# Substitutions in a minibinder against an acetyltransferase-like enzyme

The target is an acetyltransferase-like isoleucine patch superfamily enzyme from Pseudomonadota.

Target sequence: MIKRVLAAASIGLPWPLRRALLNRFCGARIHPTARIGMSIVMCDELELGPHARVGHLTLVKGLRRLALGEHAILGSLNWVSGFPQGLDDSPHFRDATGRLPALIIGRHAAVTSRHIIDCTDTVTIGEYATLAGYRTQILTHSVSIRESRQRCAPVSIGAYCFVGTGSILLPGAALPDYSVLAAGAVLNRGLSAPHMLYGGCPAKALQELPEDLPYFTREEGYIV

Starting binder: MSPATADLILALINFLDAPDYYYRPITEEDERKAEEFLEEFEELMKNGELTFESFVKLALKYAR

Here is the predicted structure of the unmutated complex.
Amino acid sequence: MIKRVLAAASIGLPWPLRRALLNRFCGARIHPTARIGMSIVMCDELELGPHARVGHLTLVKGLRRLALGEHAILGSLNWVSGFPQGLDDSPHFRDATGRLPALIIGRHAAVTSRHIIDCTDTVTIGEYATLAGYRTQILTHSVSIRESRQRCAPVSIGAYCFVGTGSILLPGAALPDYSVLAAGAVLNRGLSAPHMLYGGCPAKALQELPEDLPYFTREEGYIV
Amino acid sequence: MSPATADLILALINFLDAPDYYYRPITEEDERKAEEFLEEFEELMKNGELTFESFVKLALKYAR
Repeated sequence: MIKRVLAAASIGLPWPLRRALLNRFCGARIHPTARIGMSIVMCDELELGPHARVGHLTLVKGLRRLALGEHAILGSLNWVSGFPQGLDDSPHFRDATGRLPALIIGRHAAVTSRHIIDCTDTVTIGEYATLAGYRTQILTHSVSIRESRQRCAPVSIGAYCFVGTGSILLPGAALPDYSVLAAGAVLNRGLSAPHMLYGGCPAKALQELPEDLPYFTREEGYIV
Repeated sequence: MSPATADLILALINFLDAPDYYYRPITEEDERKAEEFLEEFEELMKNGELTFESFVKLALKYAR
């Protein structure tokens, strides 16, 4: 409770003071080279590796854990939310024994701007992956019409993936390592073949990608 | 003046300083000031004196 108030109120502090307060009192492990812009980050466990960045006007709420690896980027104007764990009298997700509200962004990965990320269950973005463009929606929970009840499942984006603008990833979606999700695609399940272009609604394999493409072999996260 | 006005002023001060955060490393002086700030913050908590007003006053003391 007080940790969430401090996470919001500390935005007015100079960064060295903000970092120190978050680390001392808010369960954070923020590297001295990491930065958080004018964003509200409310989670139980915050980990920012070397040179990790959270942009401006991003909201993070209802998460157990937010973790960014070294040089990872969570850009500006993102809406990141989840449904908290441990609400004793809540009827929701009672039988979801593995549910963890978390966003894990691997080293050198980037989430650009203006995305909606539902972390009611875990969203994992692998190292060197890019959530590009705008308006990608990642959903880890939905209503089962058949059961009239909420269900959750994690979503994973593999290492070195490229997720095109305006994509939709649904509960249980998995994009394999070294794969591209075409713009506007709807990924509704776990896929297994790496080095593949996937696209469409629902997303399906469209074309194998060479393993030696420069995007997949780069050592720097940023793209010139 | 309302408490909301004080909040806006503090947010504006931090916003005006934001570009500086991205371009300069944290120095030993920054860390020393941060430790002094934390000590005073802890005293406010321990003494039951932590309020929005005392937090804002403390923040302004360490803002440049």

All structures and binding effects here come from computation, not measurement.

## p.Phe37Leu

Phe37, in binder helix 3, rests against target Leu13, Leu17 and Leu21. With leucine in its place, the predicted binding outlook is strongly negative. The mutant cannot be placed reliably on the target, so its contacts are unknown. This leucine patch may need a broad aromatic ring. The starting design remains the running best.

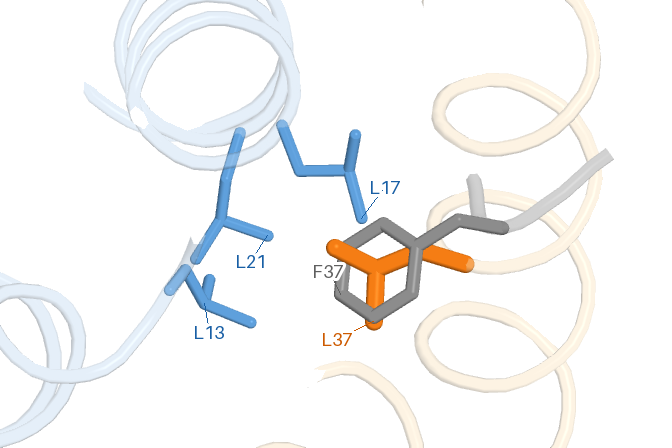
Binder p.Phe37Leu, with the old side chain gray, the new one orange, and target Leu13, Leu17 and Leu21 blue. Only one of the repeated predictions is pictured each time, with dashes for its possible hydrogen bonds; only those that persist from model to model count as bonds in the text.

## p.Asp7Phe and p.Tyr23Asn

Neither binder Asp7 (helix 1) nor Tyr23 (helix 2) touches the target consistently. Replacing both is predicted to be a large improvement, and this mutant becomes the running best.

Phe7 covers target Ala9 and Gly12, Asn23 hydrogen-bonds to target Arg53, and binder Asn14 gains a hydrogen bond to the target's Leu13 backbone. Small residues plausibly leave room for a ring, while an amide suits arginine, but neither substitution can take sole credit.

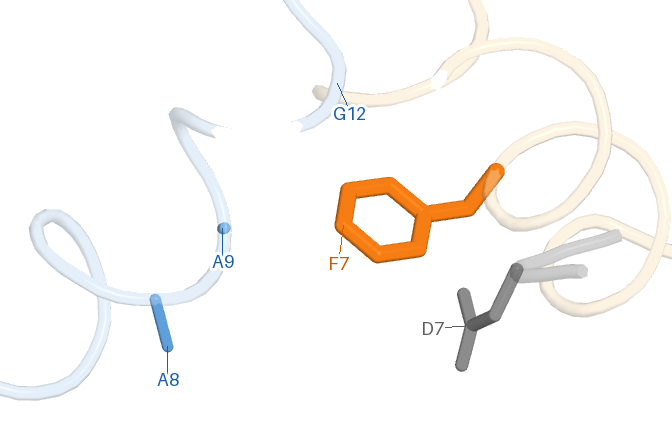
Binder p.Asp7Phe beside target Ala8, Ala9 and Gly12.

## p.Phe55Tyr

Phe55, in binder helix 4, contacts target Ala9 and Leu13. Tyrosine leaves the modelled hold on the target about as it was, and is not kept. It retains both contacts and hydrogen-bonds to the Ala9 backbone, which may only repay the cost of taking its hydroxyl out of water.

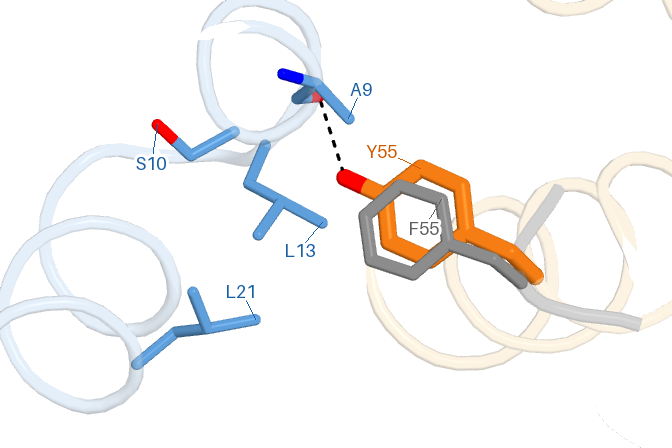
Binder p.Phe55Tyr near target Ala9, Ser10, Leu13 and Leu21.

## p.Ala11Ile and p.Ile26Glu

Binder Ala11 (helix 1) grazes target Ile11 and Gly12, while Ile26, in a binder loop, lies against target Trp15, Pro16 and Pro32. The pair's computed binding outlook is neutral, so the running best stands.

The new isoleucine reaches target Ile11 and Met38. Glu26 keeps Pro16 but trades its other packing for a hydrogen bond to Trp15 and a salt bridge with target Arg19. A gain and a loss could be cancelling.

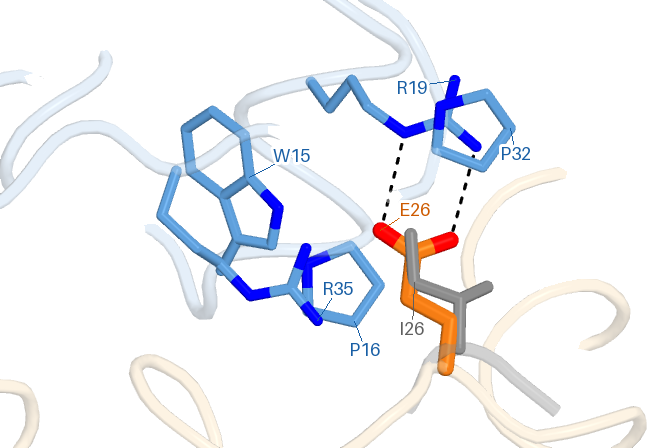
Binder p.Ile26Glu among target Trp15, Pro16, Arg19 and Pro32.

## p.Asn23Phe

Binder Asn23 hydrogen-bonds to target Arg53. Phenylalanine here is a predicted setback, so Asn23 stays. The ring leans on Arg53 without that bond, and binder Tyr21 and Tyr22 each lose a hydrogen bond too. A small polar group seems to suit this network better.

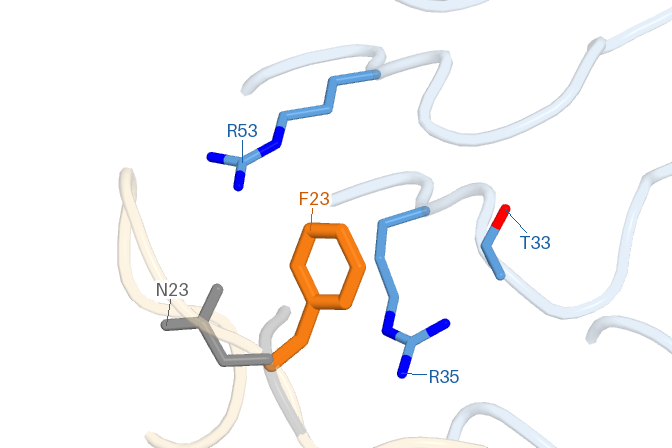
Binder p.Asn23Phe near target Thr33, Arg35 and Arg53.

## p.Phe41Trp

Phe41, in binder helix 3, nestles among target Leu6, Leu21 and Phe25. Tryptophan leaves the predicted hold far looser than in the running best. It touches the same residues, but binder Tyr21 loses its hydrogen bond to target Arg18, and binder Glu35 its salt bridge with target Arg24. The larger ring may shift how the binder sits.

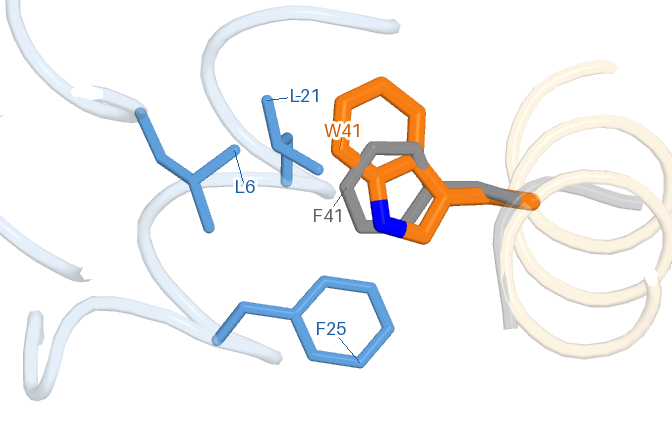
Binder p.Phe41Trp among target Leu6, Leu21 and Phe25.

## p.Leu10Phe

Leu10, in binder helix 1, lies over target Gly12. With phenylalanine, the predicted binding outlook is negative. The ring still meets Gly12, but binder Asn14 loses its bond to the target's Leu13 backbone, perhaps because the extra bulk hinders close approach.

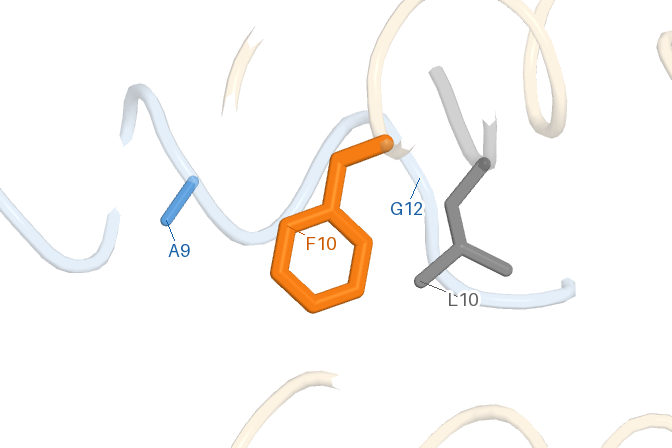
Binder p.Leu10Phe near target Ala9 and Gly12, with the old binder overlaid on the new pose.

## p.Tyr22Glu and p.Tyr62Phe

Binder Tyr22 (helix 2) contacts target Arg35, Arg53 and His56 and hydrogen-bonds to the target backbone at Gly37 and Val54. Binder Tyr62 (helix 4) touches target Leu17. Together, the substitutions are expected to be a setback.

Phe62 still touches Leu17, whereas Glu22 makes only a backbone hydrogen bond to Arg53, and binder Asn23 loses its bond to that arginine. Position 22 is the likelier cause, though this mutant does not isolate it.

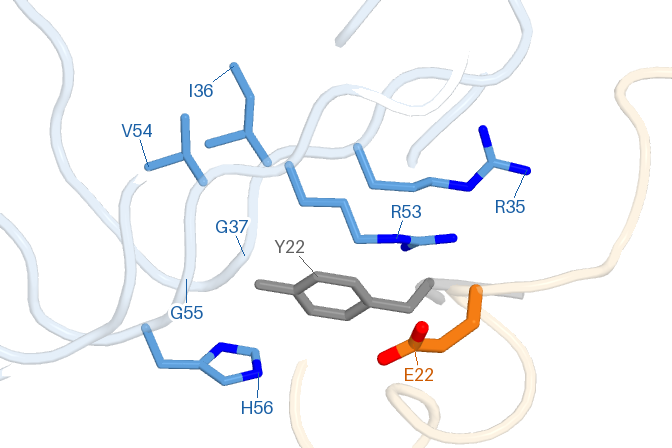
Binder p.Tyr22Glu near target Arg35, Gly37, Arg53, Val54 and His56.

## p.Ala11Ile

Binder Ala11, which only brushes target Ile11 and Gly12, now changes alone. Isoleucine makes the predicted hold tighter, and this mutant becomes the running best.

The longer side chain meets target Ile11 and Met38, probably filling a hydrophobic gap, and binder Ala34 gains contact with target Leu17. This suggests that p.Ile26Glu offset the benefit in the earlier pair.

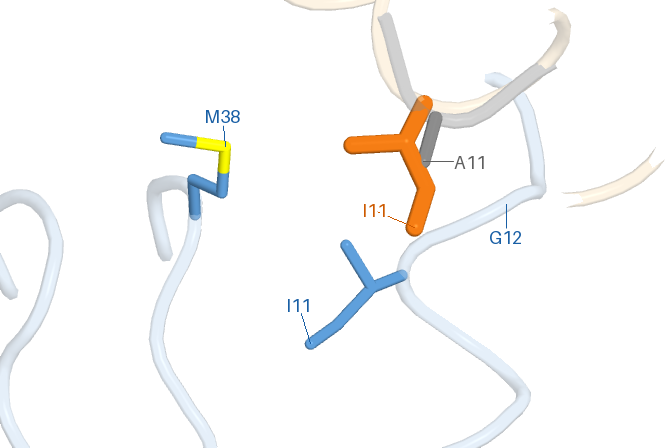
Binder p.Ala11Ile beside target Ile11, Gly12 and Met38.

## p.Tyr21Ser and p.Ile26Asp

Binder Tyr21 (helix 2) and Ile26 both lean on target Trp15, with Ile26 also against target Pro16 and Pro32. The pair's computed binding outlook is negative.

Ser21 retains only a backbone hydrogen bond to target Arg35, while Asp26 forms salt bridges with target Arg19 and Arg35. Binder Phe15 also loses much of its packing. Charge pairing apparently cannot replace the lost nonpolar contact.

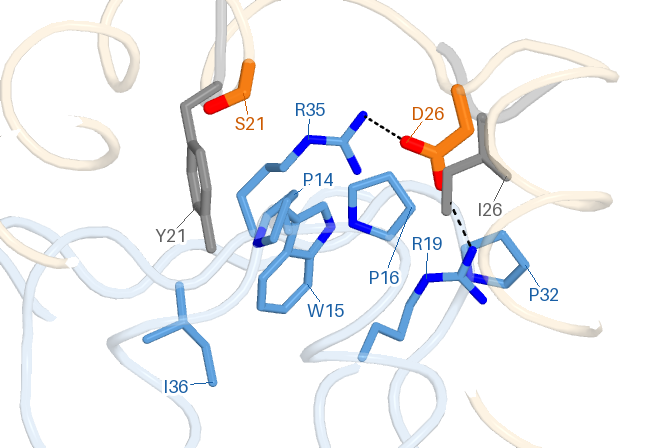
Binder p.Tyr21Ser and p.Ile26Asp near target Trp15, Pro16, Arg19 and Arg35.

## p.Ile26Val

Binder Ile26 spans target Trp15, Pro16 and Pro32. Shortening it to valine is a predicted setback. Val26 reaches the prolines but not Trp15. Glutamate and aspartate also give up packing against Trp15, so that contact probably matters.

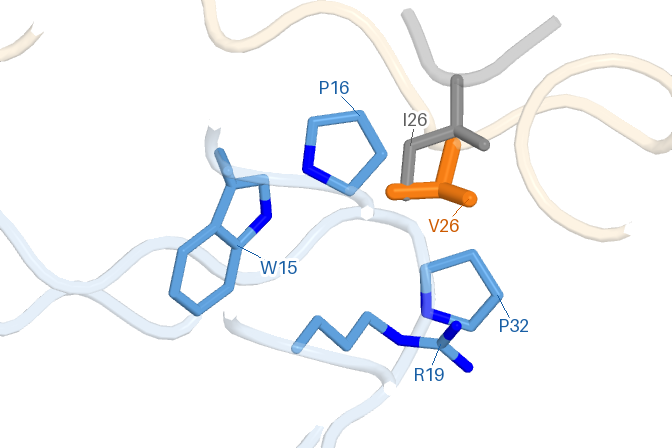
Binder p.Ile26Val among target Trp15, Pro16 and Pro32.

## p.Phe15Tyr

Phe15, in binder helix 1, contacts target Ile11, Gly37, Met38 and His56. Tyrosine leaves the modelled hold essentially unchanged, and is not kept. It adds hydrogen bonds to the target's Arg18 and Ile11 backbone but no longer rests on His56. The cost of burying a hydroxyl may offset those bonds.

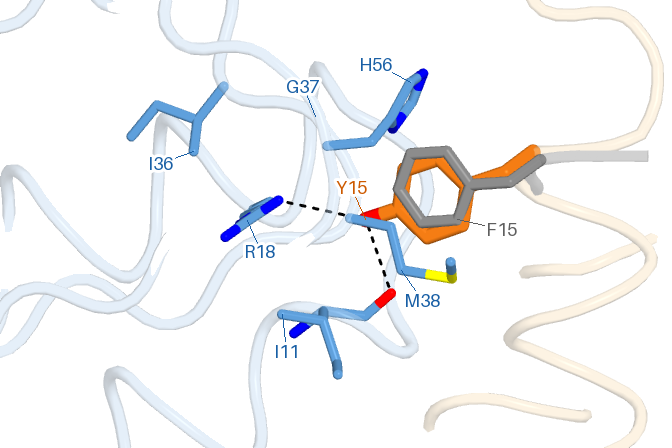
Binder p.Phe15Tyr near target Ile11, Arg18, Gly37, Met38 and His56.

## p.Tyr22Asp

Binder Tyr22 lies against target Arg35, Gly37, Arg53 and His56, bonding to the target's Gly37 and Val54 backbone. With aspartate, the predicted binding outlook is negative.

Asp22 keeps only a backbone hydrogen bond to Arg35, and new contacts from binder Asp20 do not appear to compensate. Like the glutamate mutant, this suggests that the site prefers tyrosine's ring and hydroxyl to an acid, despite its arginines.

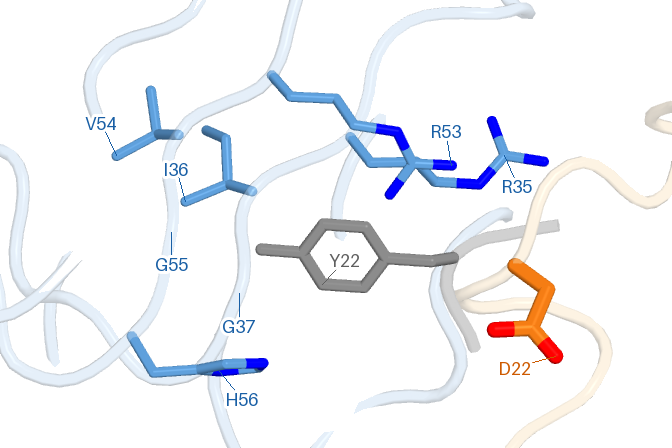
Binder p.Tyr22Asp near target Arg35, Gly37, Arg53, Val54 and His56.

## p.Phe37Tyr and p.Glu42Asp

In binder helix 3, Phe37 covers three target leucines, while Glu42 forms a salt bridge with target Arg24 and touches target Phe25. The pair is predicted to be a wash, and is not carried forward.

Tyr37 keeps all three leucine contacts, while Asp42 loses the bridge and scarcely reaches Phe25. Set beside p.Phe37Leu, this supports a need for an aromatic ring at position 37, although opposing effects could be hidden.

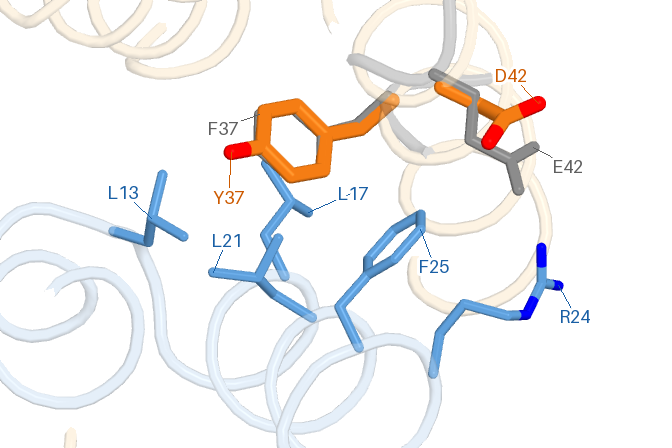
Binder p.Phe37Tyr and p.Glu42Asp near target Leu13, Leu17, Leu21, Arg24 and Phe25.

## p.Asn14Met and p.Glu35Gln

Binder Asn14 (helix 1) hydrogen-bonds to the target backbone at Ile11, Gly12 and Leu13, and binder Glu35 (helix 3) pairs with target Arg24. The substitutions leave the predicted hold far looser than in the running best.

Met14 touches target Ile11 and Met38 without those bonds, Gln35 has no lasting contact, and binder Phe7 and Ile11 lose packing. Methionine may both abandon the backbone and crowd its neighbors, but the lost salt bridge could also contribute.

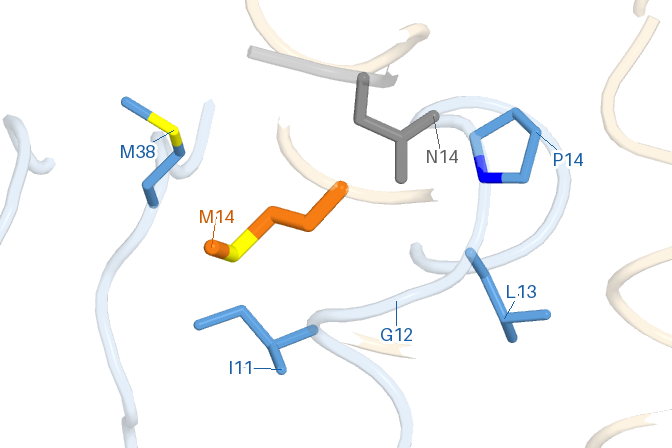
Binder p.Asn14Met beside target Ile11, Gly12, Leu13 and Met38.

## p.Tyr21Trp and p.Asp30Leu

Binder Tyr21 rests on target Trp15 and makes a backbone hydrogen bond to target Arg35, while binder Asp30 (helix 3) touches target Pro16. The pair's computed binding outlook is negative.

Leu30 keeps Pro16, but Trp21 exchanges both its partners for target Pro14, and binder Tyr22 loses hydrogen bonds and packing. The bulkier ring may displace helix 2, though neither substitution is tested alone.

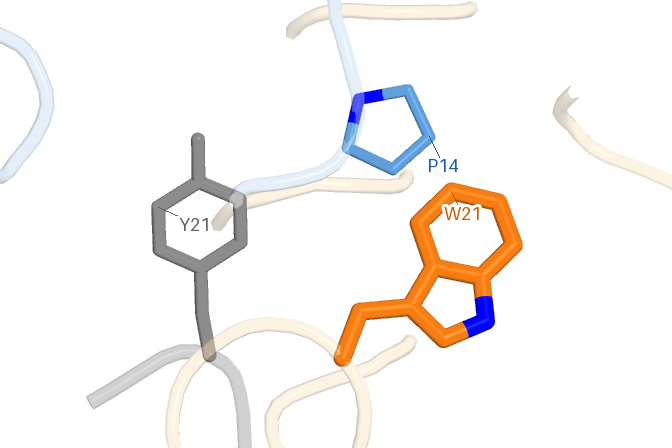
Binder p.Tyr21Trp beside target Pro14, with the old binder overlaid on the new pose.

## The final design and what the target wants

The overall best carries p.Asp7Phe, p.Ala11Ile and p.Tyr23Asn, and is predicted to bind far better than the starting design.

Final binder: MSPATAFLILILINFLDAPDYYNRPITEEDERKAEEFLEEFEELMKNGELTFESFVKLALKYAR

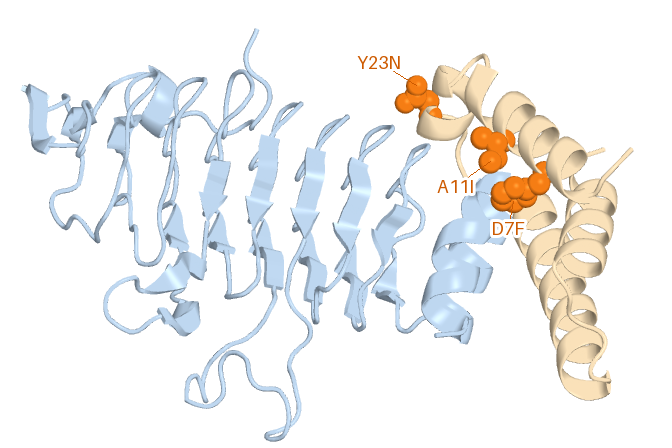
The final complex, with the target pale blue, the binder pale orange and the substituted side chains as orange spheres.

Against the target's leucine-rich helical surface, the predictions favor an aromatic ring at binder position 37 and phenylalanine over tryptophan at 41. Along binder helix 1, they favor hydrophobic Phe7, Leu10 and Ile11 and a ring at 15, surrounding Asn14, whose amide bonds to the target backbone.

Near target Trp15, Arg35 and Arg53, the favored binder has tyrosines at 21 and 22, a small hydrogen-bonding residue at 23 and isoleucine at 26. The predictions argue against trading packing at 22 or 26 for acids merely because arginines are close, and against extra bulk at 10, 41 and possibly 21. Added hydroxyls at 15 and 55 make new hydrogen bonds but bring no expected gain in binding.